Client: The target is the archaeal cell division protein SepF: MFGFFSRKKEEENEKENKEKETEEFQRENKEIIALSVSSKEDLKEALDEFKKGIPTLIGLQGFKKNGLGTTKSLVEELLSFTKKRRGNILGVGKDYLLLTPEHYTLRVQEF

The starting antibody Fv is: VH: EVQLQESGPSLVKPSQTLSLTCSVTGDSVSDDSWSWIRKFPGNKLEYMGYITIDGGTNYHPSLKSRISITRDTSKNQYYLQLNSVTTEDTATYYCASSTAFVWGAGTTVTVSS VL: DIVLTQSPATLSVTPGDSVSLSCRASQSIFLDLHWYQQKSHESPRLLIKYAFFRASGIPSRFSGSGSGTDFTLSINSVETEDFGMYFCQQTFRKIDTFGGGTKLEIK

Here is the predicted structure of the unmutated complex.
Amino acid sequence: MFGFFSRKKEEENEKENKEKETEEFQRENKEIIALSVSSKEDLKEALDEFKKGIPTLIGLQGFKKNGLGTTKSLVEELLSFTKKRRGNILGVGKDYLLLTPEHYTLRVQEF
Amino acid sequence: EVQLQESGPSLVKPSQTLSLTCSVTGDSVSDDSWSWIRKFPGNKLEYMGYITIDGGTNYHPSLKSRISITRDTSKNQYYLQLNSVTTEDTATYYCASSTAFVWGAGTTVTVSS
Amino acid sequence: DIVLTQSPATLSVTPGDSVSLSCRASQSIFLDLHWYQQKSHESPRLLIKYAFFRASGIPSRFSGSGSGTDFTLSINSVETEDFGMYFCQQTFRKIDTFGGGTKLEIK
Repeated sequence: MFGFFSRKKEEENEKENKEKETEEFQRENKEIIALSVSSKEDLKEALDEFKKGIPTLIGLQGFKKNGLGTTKSLVEELLSFTKKRRGNILGVGKDYLLLTPEHYTLRVQEF
Repeated sequence: EVQLQESGPSLVKPSQTLSLTCSVTGDSVSDDSWSWIRKFPGNKLEYMGYITIDGGTNYHPSLKSRISITRDTSKNQYYLQLNSVTTEDTATYYCASSTAFVWGAGTTVTVSS
Repeated sequence: DIVLTQSPATLSVTPGDSVSLSCRASQSIFLDLHWYQQKSHESPRLLIKYAFFRASGIPSRFSGSGSGTDFTLSINSVETEDFGMYFCQQTFRKIDTFGGGTKLEIK
């Protein structure tokens, strides 16, 4: 019993250290999704992806073209949704909004 | 309409823990992100931290070792705990809603022997 | 950290004057800049959210403009109830920061 505990504890400590080293060198694949929003269903999909913690680029050309609402009303809806979760929204050019979850930091340099 | 009210002690001794309660009416504490903000003598405002709709927290770096923000959805309240206070923690403390932009009336806390 | 610099620190005016208050961010904060009024012994009152959007119940003499780093609060024809402190707040970069305030006082 005592020899078994000592060997098992040593093996557990070695495995834990090896796992930590592996995690330190292992690169994590992370997703960013880009969606065109042309319908209310597309908007719901984009918001659902954002809720999963996925940075989401929303293309607005179809939204504007299909008259789904004003740009102001869409931005207000997105701001409420994202700010309740401490995310951010950034305009990218004229036709895109980038939504970032809380744990992402947006750094913007002016052109 | 959303209303917030702070409650807790007005006097706390150095090295003790400051505990404040924010009571929320007109919204559920589970339906927004909620903040603690303080105003020092001299009118400087400091954002202390928040708790999100999902219960995640984030804190001002200078406070991170001694601050805790929690909530109780059954009481519709959220809380500030600030450990190891000093006289530099003397301030008016506000709770606030992130998306309604409503602040409580504020409660003045003096840290003194 | 994003530093918000408000100017002027004090603005002395006569009722009926029109004024502009400045808030400048050390880095771009997009549109995530909010304006508050705070009178003595009161909690802050939201005037403008997201640079442009007047809060419910705020008189139309208040308006906001700007984006990125330079933001302005305008008050057309100041009324006696408008005197007090004005603060800007950014909510773009965590943790939020506040400007140092502009005191609007009667000349």

How does it sit?

Consultant: The structures and binding outcomes here are predictions, with no affinity measurements behind them. H: and L: mark the heavy and light chains, target residues have no prefix, and numbering is sequential along each chain.

The Fv surrounds a helix end, K83 to R85, and the following loop residue, R86. That arginine forms a salt bridge with L:D96 and hydrogen bonds with H:S33, H:S35, H:Y47 and H:S98. H:Y50 lies against it and hydrogen-bonds to E102. The light chain pairs L:D32 with K83 and covers the strand around N88 and the loop running to V108.

Client: What does H:S98E/H:T99S/L:F30L do?

Consultant: It is predicted to boost binding and becomes the running best. In CDR-H3, H:E98 replaces a hydrogen bond to R86 with salt bridges to K83 and R86, while H:S99 stays against K84. In CDR-L1, leucine keeps L90 and trades I89 and G91 for V108. H:S33 also gains hydrogen bonds to the K84 backbone. Any of these changes could contribute.

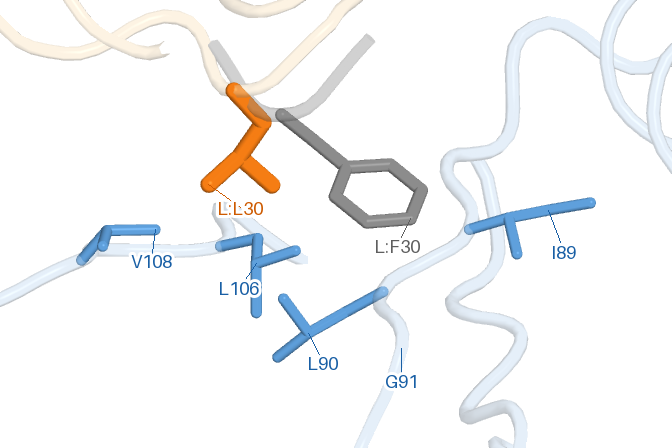
L:F30L is shown near I89, L90 and V108, with the old side chain gray, the new one orange and target residues blue. Dashes in these pictures mark polar contacts in a single prediction; only those that persist from model to model count as bonds in the text.

Client: And H:S33Q/L:F92V?

Consultant: Predicted affinity is far lower, and the Fv cannot be placed reliably. In the running best, H:S33 of CDR-H1 sits against the K84 backbone, where glutamine may be too long. In CDR-L3, valine offers less surface than the ring that touches L106 and V108.

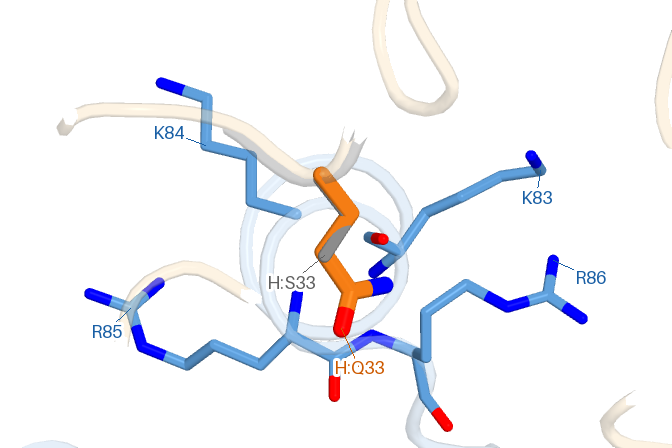
H:S33Q is laid onto the earlier pose beside K84 and R86.

Client: How does H:Y50H/H:I53V/H:S99D/L:F92L fare?

Consultant: It is computed to be strongly unfavorable. With no trustworthy pose, I can only infer from the old contacts. Histidine in CDR-H2 may fail to span R86 and E102 as tyrosine does, while H:V53 and L:L92 shrink side chains touching R85 and L106. Placing aspartate near K84 evidently does not rescue the combination.

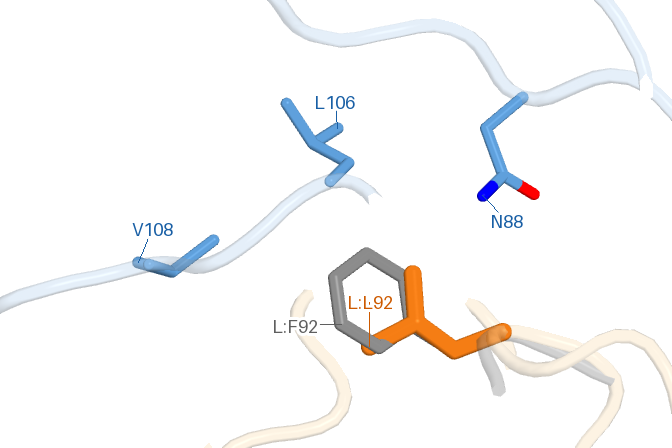
L:F92L is overlaid on the earlier pose near N88, L106 and V108.

Client: What about H:S33W/H:Y50W/L:F53H?

Consultant: A large predicted loss follows, with no dependable binding mode. Both tryptophans add bulk around R86, possibly crowding it and displacing H:33 from the K84 backbone. Histidine in CDR-L2 also changes the ring resting against K72 and E76.

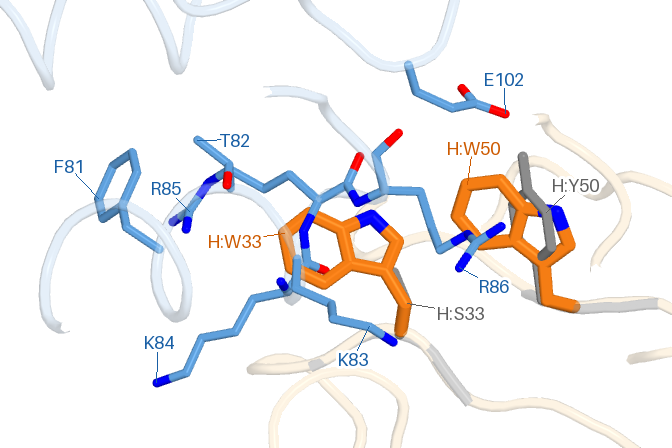
H:S33W/H:Y50W is superimposed on the earlier pose near K84, R86 and E102.

Client: What happens with H:S33G/H:Y50E/H:S99E?

Consultant: Predicted binding is sharply reduced, and the placement is uncertain. Acids might seem suited to K84 and R86, but H:E50 removes the ring against R86 and could repel E102. Glycine also removes the serine hydroxyl that bonds to the K84 backbone.

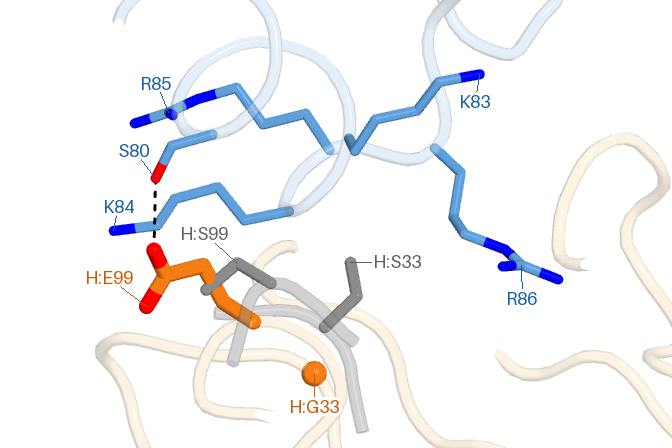
H:S99E/H:S33G is shown with K83, K84 and R86.

Client: And the candidate H:S33G/H:Y50L/H:I53V/L:L30I?

Consultant: It is predicted to diminish binding greatly, leaving no convincing complex. Neither glycine nor leucine can make the side-chain hydrogen bonds that H:S33 and H:Y50 supply to K84 and E102. The substitutions beside R85 and L90 look chemically milder, but their effects cannot be separated.

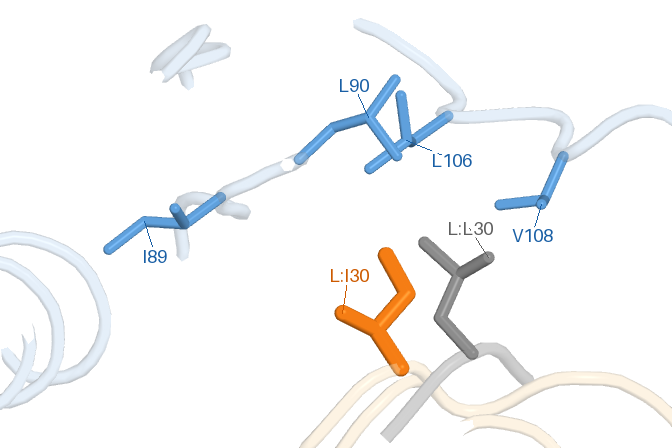
L:L30I appears beside I89, L90, L106 and V108.

Client: What comes of H:T52N/H:E98S?

Consultant: Predicted affinity is higher, making this the running best. In CDR-H2, threonine only grazes R86 and E102, whereas asparagine lies against R85 and R86 and hydrogen-bonds to the R85 backbone and E102. Its amide, both donor and acceptor, seems well suited here. H:N58 gains a bond to E102 and H:Y47 regains one to R86, although H:D54 now sits near the like-charged E102.

H:98 returns to serine, exchanging its salt bridges for a hydrogen bond to R86, so those bridges appear dispensable in this combination.

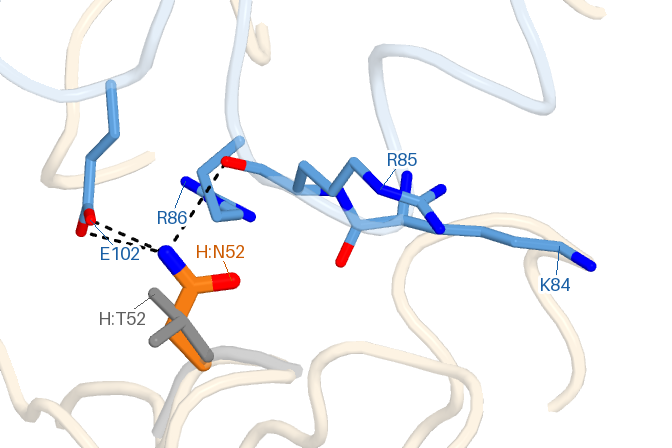
H:T52N is shown with R85, R86 and E102.

Client: How about H:Y50F/H:S99N?

Consultant: The pair is computed to be highly unfavorable, with no settled pose. Phenylalanine keeps the ring but lacks the hydroxyl that bonds to E102, suggesting that this bond matters. However, the larger asparagine might also fit poorly against K84.

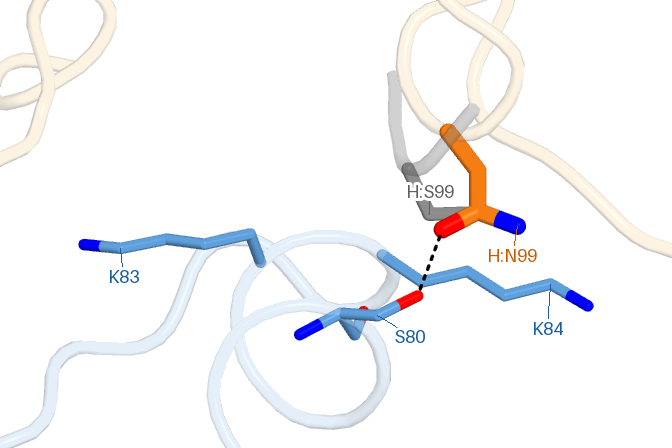
H:S99N appears near S80, K83 and K84.

Client: What does L:D32N/L:R93S give?

Consultant: Predicted binding is essentially unchanged, so the running best stays. In CDR-L1, asparagine gives up the salt bridge to K83 and the hydrogen bond to N88. In CDR-L3, serine loses arginine's bond to the L106 backbone. The contacts do not explain why these losses cost so little.

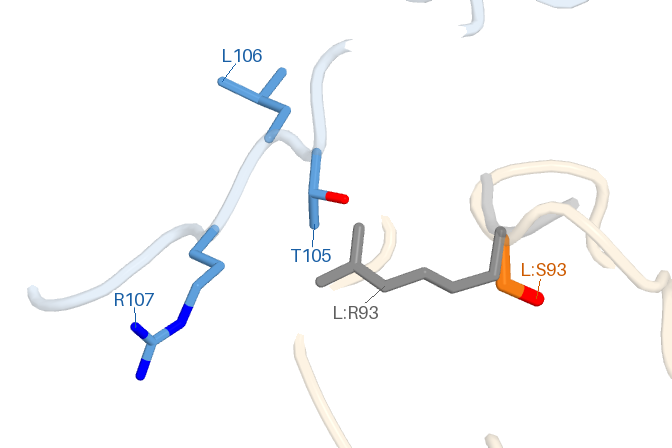
L:R93S is shown beside T105, L106 and R107.

Client: And H:N52R/H:I53L/L:F53Y/L:K94I?

Consultant: Predicted affinity is lower. H:R52 gains a salt bridge to E102 but loses asparagine's hold on R85 and R86, and the H:N58 bond to E102 disappears. H:L53 adds contact with K84, while L:Y53 keeps K72 but leaves E76 and L79. L:I94 lacks the earlier backbone hydrogen bond to R86. The new charge pair may not repay the lost hydrogen bonds.

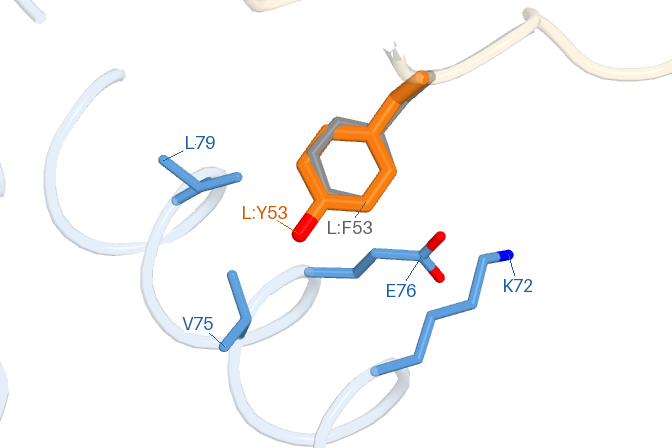
L:F53Y is shown near K72, E76 and L79, with the old binder laid onto the new pose.

Client: What about H:N52R/L:D96S?

Consultant: This brings a large predicted loss. Arginine again swaps asparagine's contacts for a salt bridge to E102. Serine in CDR-L3 abandons the salt bridge to R86 and finds no lasting partner, and H:S33 loses its side-chain bond to K84. The steeper drop than in the previous candidate points toward L:D96, though the other substitutions differ too.

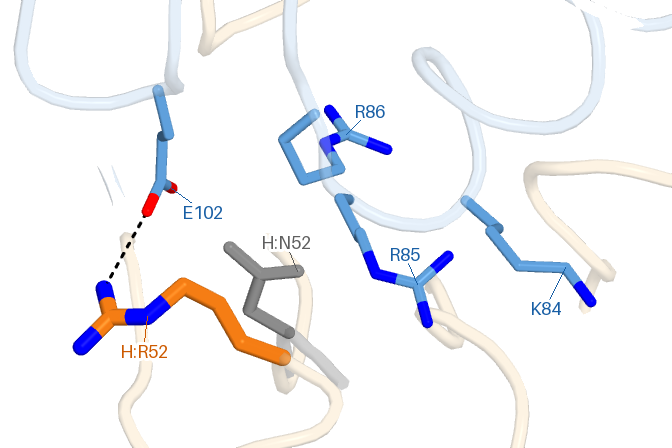
H:N52R appears with R85, R86 and E102.

Client: How does H:D32A/H:Y50L/H:S99D do?

Consultant: Predicted binding is greatly reduced, and no reliable arrangement emerges. H:D32 in CDR-H1 only brushes K84 in the running best, while H:S99 rests against it. Losing the tyrosine's contacts with R86 and E102 is a plausible cause, but changing the charges around K84 could also contribute.

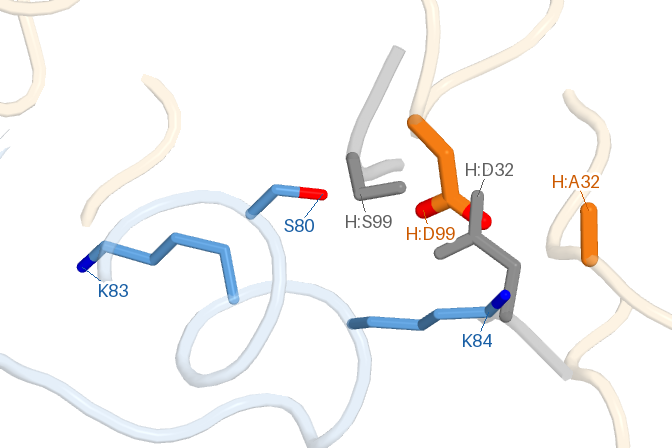
H:S99D/H:D32A is shown near S80, K83 and K84.

Client: And H:Y50W/L:F92T/L:D96Y?

Consultant: That candidate is computed to be very unfavorable, with its pose unresolved. R86 would lose its acidic partner and face larger rings from both chains, which may crowd it. Threonine also offers less nonpolar surface toward L106.

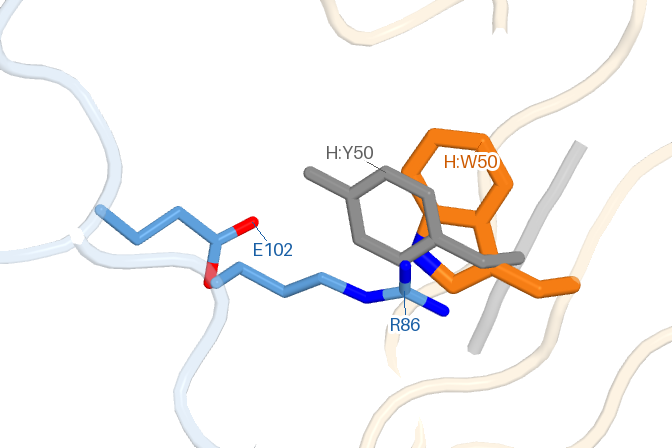
H:Y50W is drawn beside R86 and E102.

Client: What happens with H:A100K/L:L30A/L:F92I/L:K94R?

Consultant: Predicted binding is improved, and this becomes the running best. In CDR-L3, L:R94 keeps the backbone hydrogen bond to R86 and adds a bond to the E102 backbone. L:I92 preserves the backbone bond to N88 and the contact with L106, so a ring is not required there.

L:A30 now just skims L90 and V108, and H:K100 in CDR-H3 puts positive charge near K84, where alanine has no stable contact. Hydrogen bonds from L:D32 to N88 and L:Y50 to L79 also go, while H:S99 gains contact with K83. The arginine is a plausible contributor, but no substitution is isolated.

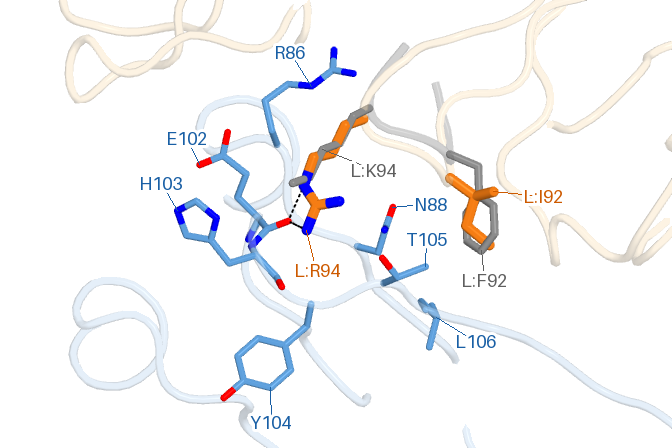
L:K94R/L:F92I is shown with R86, N88, E102 and L106.

Client: What about H:Y50P/H:N52R/L:R93G?

Consultant: Predicted affinity is much lower, without a credible pose. Proline removes the tyrosine's contacts and may distort the backbone, while arginine replaces the amide linking R85 and E102. Glycine drops the side chain reaching T105 and L106, though the earlier candidate with serine there suggests some tolerance.

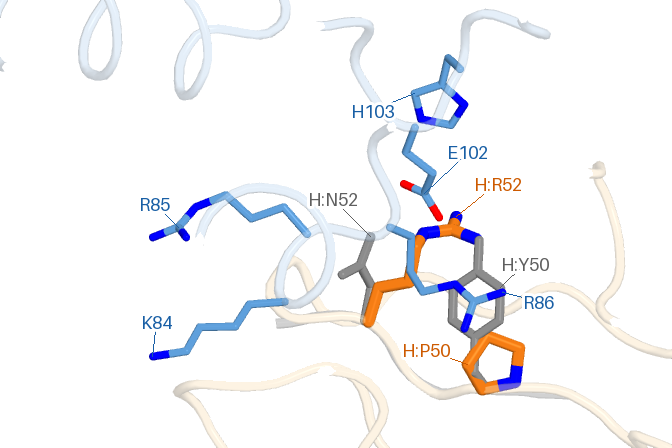
H:N52R/H:Y50P is laid onto the earlier pose near R85, R86 and E102.

Client: And H:Y50R/L:A30S/L:I92L/L:R94L?

Consultant: It is predicted to diminish binding severely, and its geometry is uncertain. H:R50 would put positive charge against R86, and L:L94 cannot make arginine's side-chain bond to the E102 backbone. The changes at L:30 and L:92, near L90 and L106, look smaller, but their share is unknown.

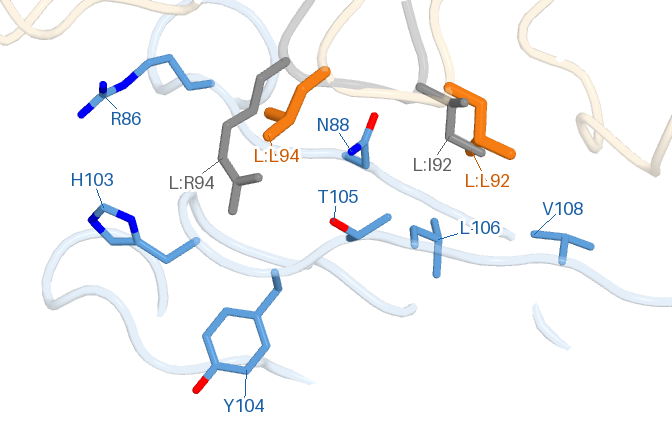
L:R94L/L:I92L appears near R86, N88 and L106.

Client: What does L:F53T/L:R54L do?

Consultant: Predicted binding is about the same, and the substitutions are not carried forward. In CDR-L2, threonine loses the ring's contacts with K72, V75, E76 and L79, while L:54 makes no persistent contact before or after. L:T91 gains a hydrogen bond to K83. Either that compensates, or this stretch of helix contributes little.

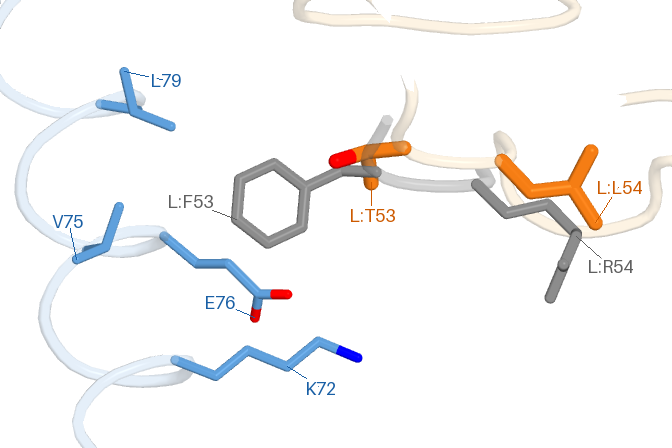
L:F53T/L:R54L is shown with K72, V75, E76 and L79.

Client: Which design is best overall?

Consultant: The one carrying H:T52N/H:T99S/H:A100K/L:F30A/L:F92I/L:K94R relative to the start. Its predicted affinity is far higher than the starting design's, and its interface is modelled with confidence.

Its sequence is: VH: EVQLQESGPSLVKPSQTLSLTCSVTGDSVSDDSWSWIRKFPGNKLEYMGYINIDGGTNYHPSLKSRISITRDTSKNQYYLQLNSVTTEDTATYYCASSSKFVWGAGTTVTVSS VL: DIVLTQSPATLSVTPGDSVSLSCRASQSIALDLHWYQQKSHESPRLLIKYAFFRASGIPSRFSGSGSGTDFTLSINSVETEDFGMYFCQQTIRRIDTFGGGTKLEIK

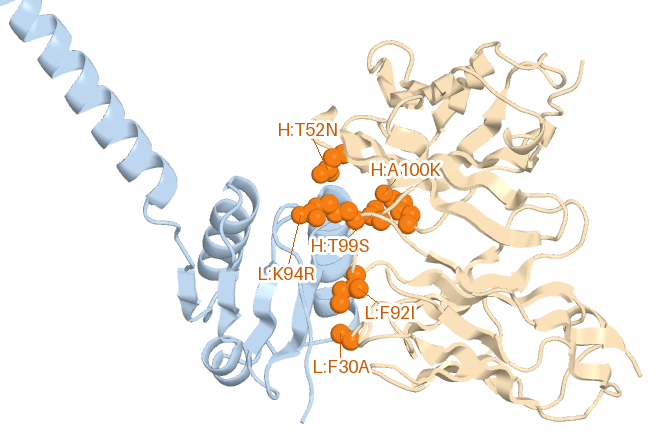
The whole final complex is shown with the target pale blue, the binder pale orange and side chains that differ from the start as orange spheres.

Client: So what does this target want from a binder?

Consultant: The predictions favor a closely fitted polar network around K84, R85, R86 and E102. That means tyrosine at H:50 to span R86 and E102, aspartate at L:96 to pair with R86, a small serine at H:33 for the K84 backbone, and asparagine at H:52 to link R85 and E102. Serines fit at H:98 and H:99, a basic side chain at L:94 can reach the E102 backbone, and isoleucine or phenylalanine at L:92 covers L106. There appears to be more freedom at L:30, L:32, L:53 and L:93.

They disfavor replacing H:Y50, H:S33 or L:D96, putting arginine at H:52, and adding acids at H:50 or H:99 merely because the target patch is basic. Every candidate combines substitutions, so these preferences for individual positions remain inferences.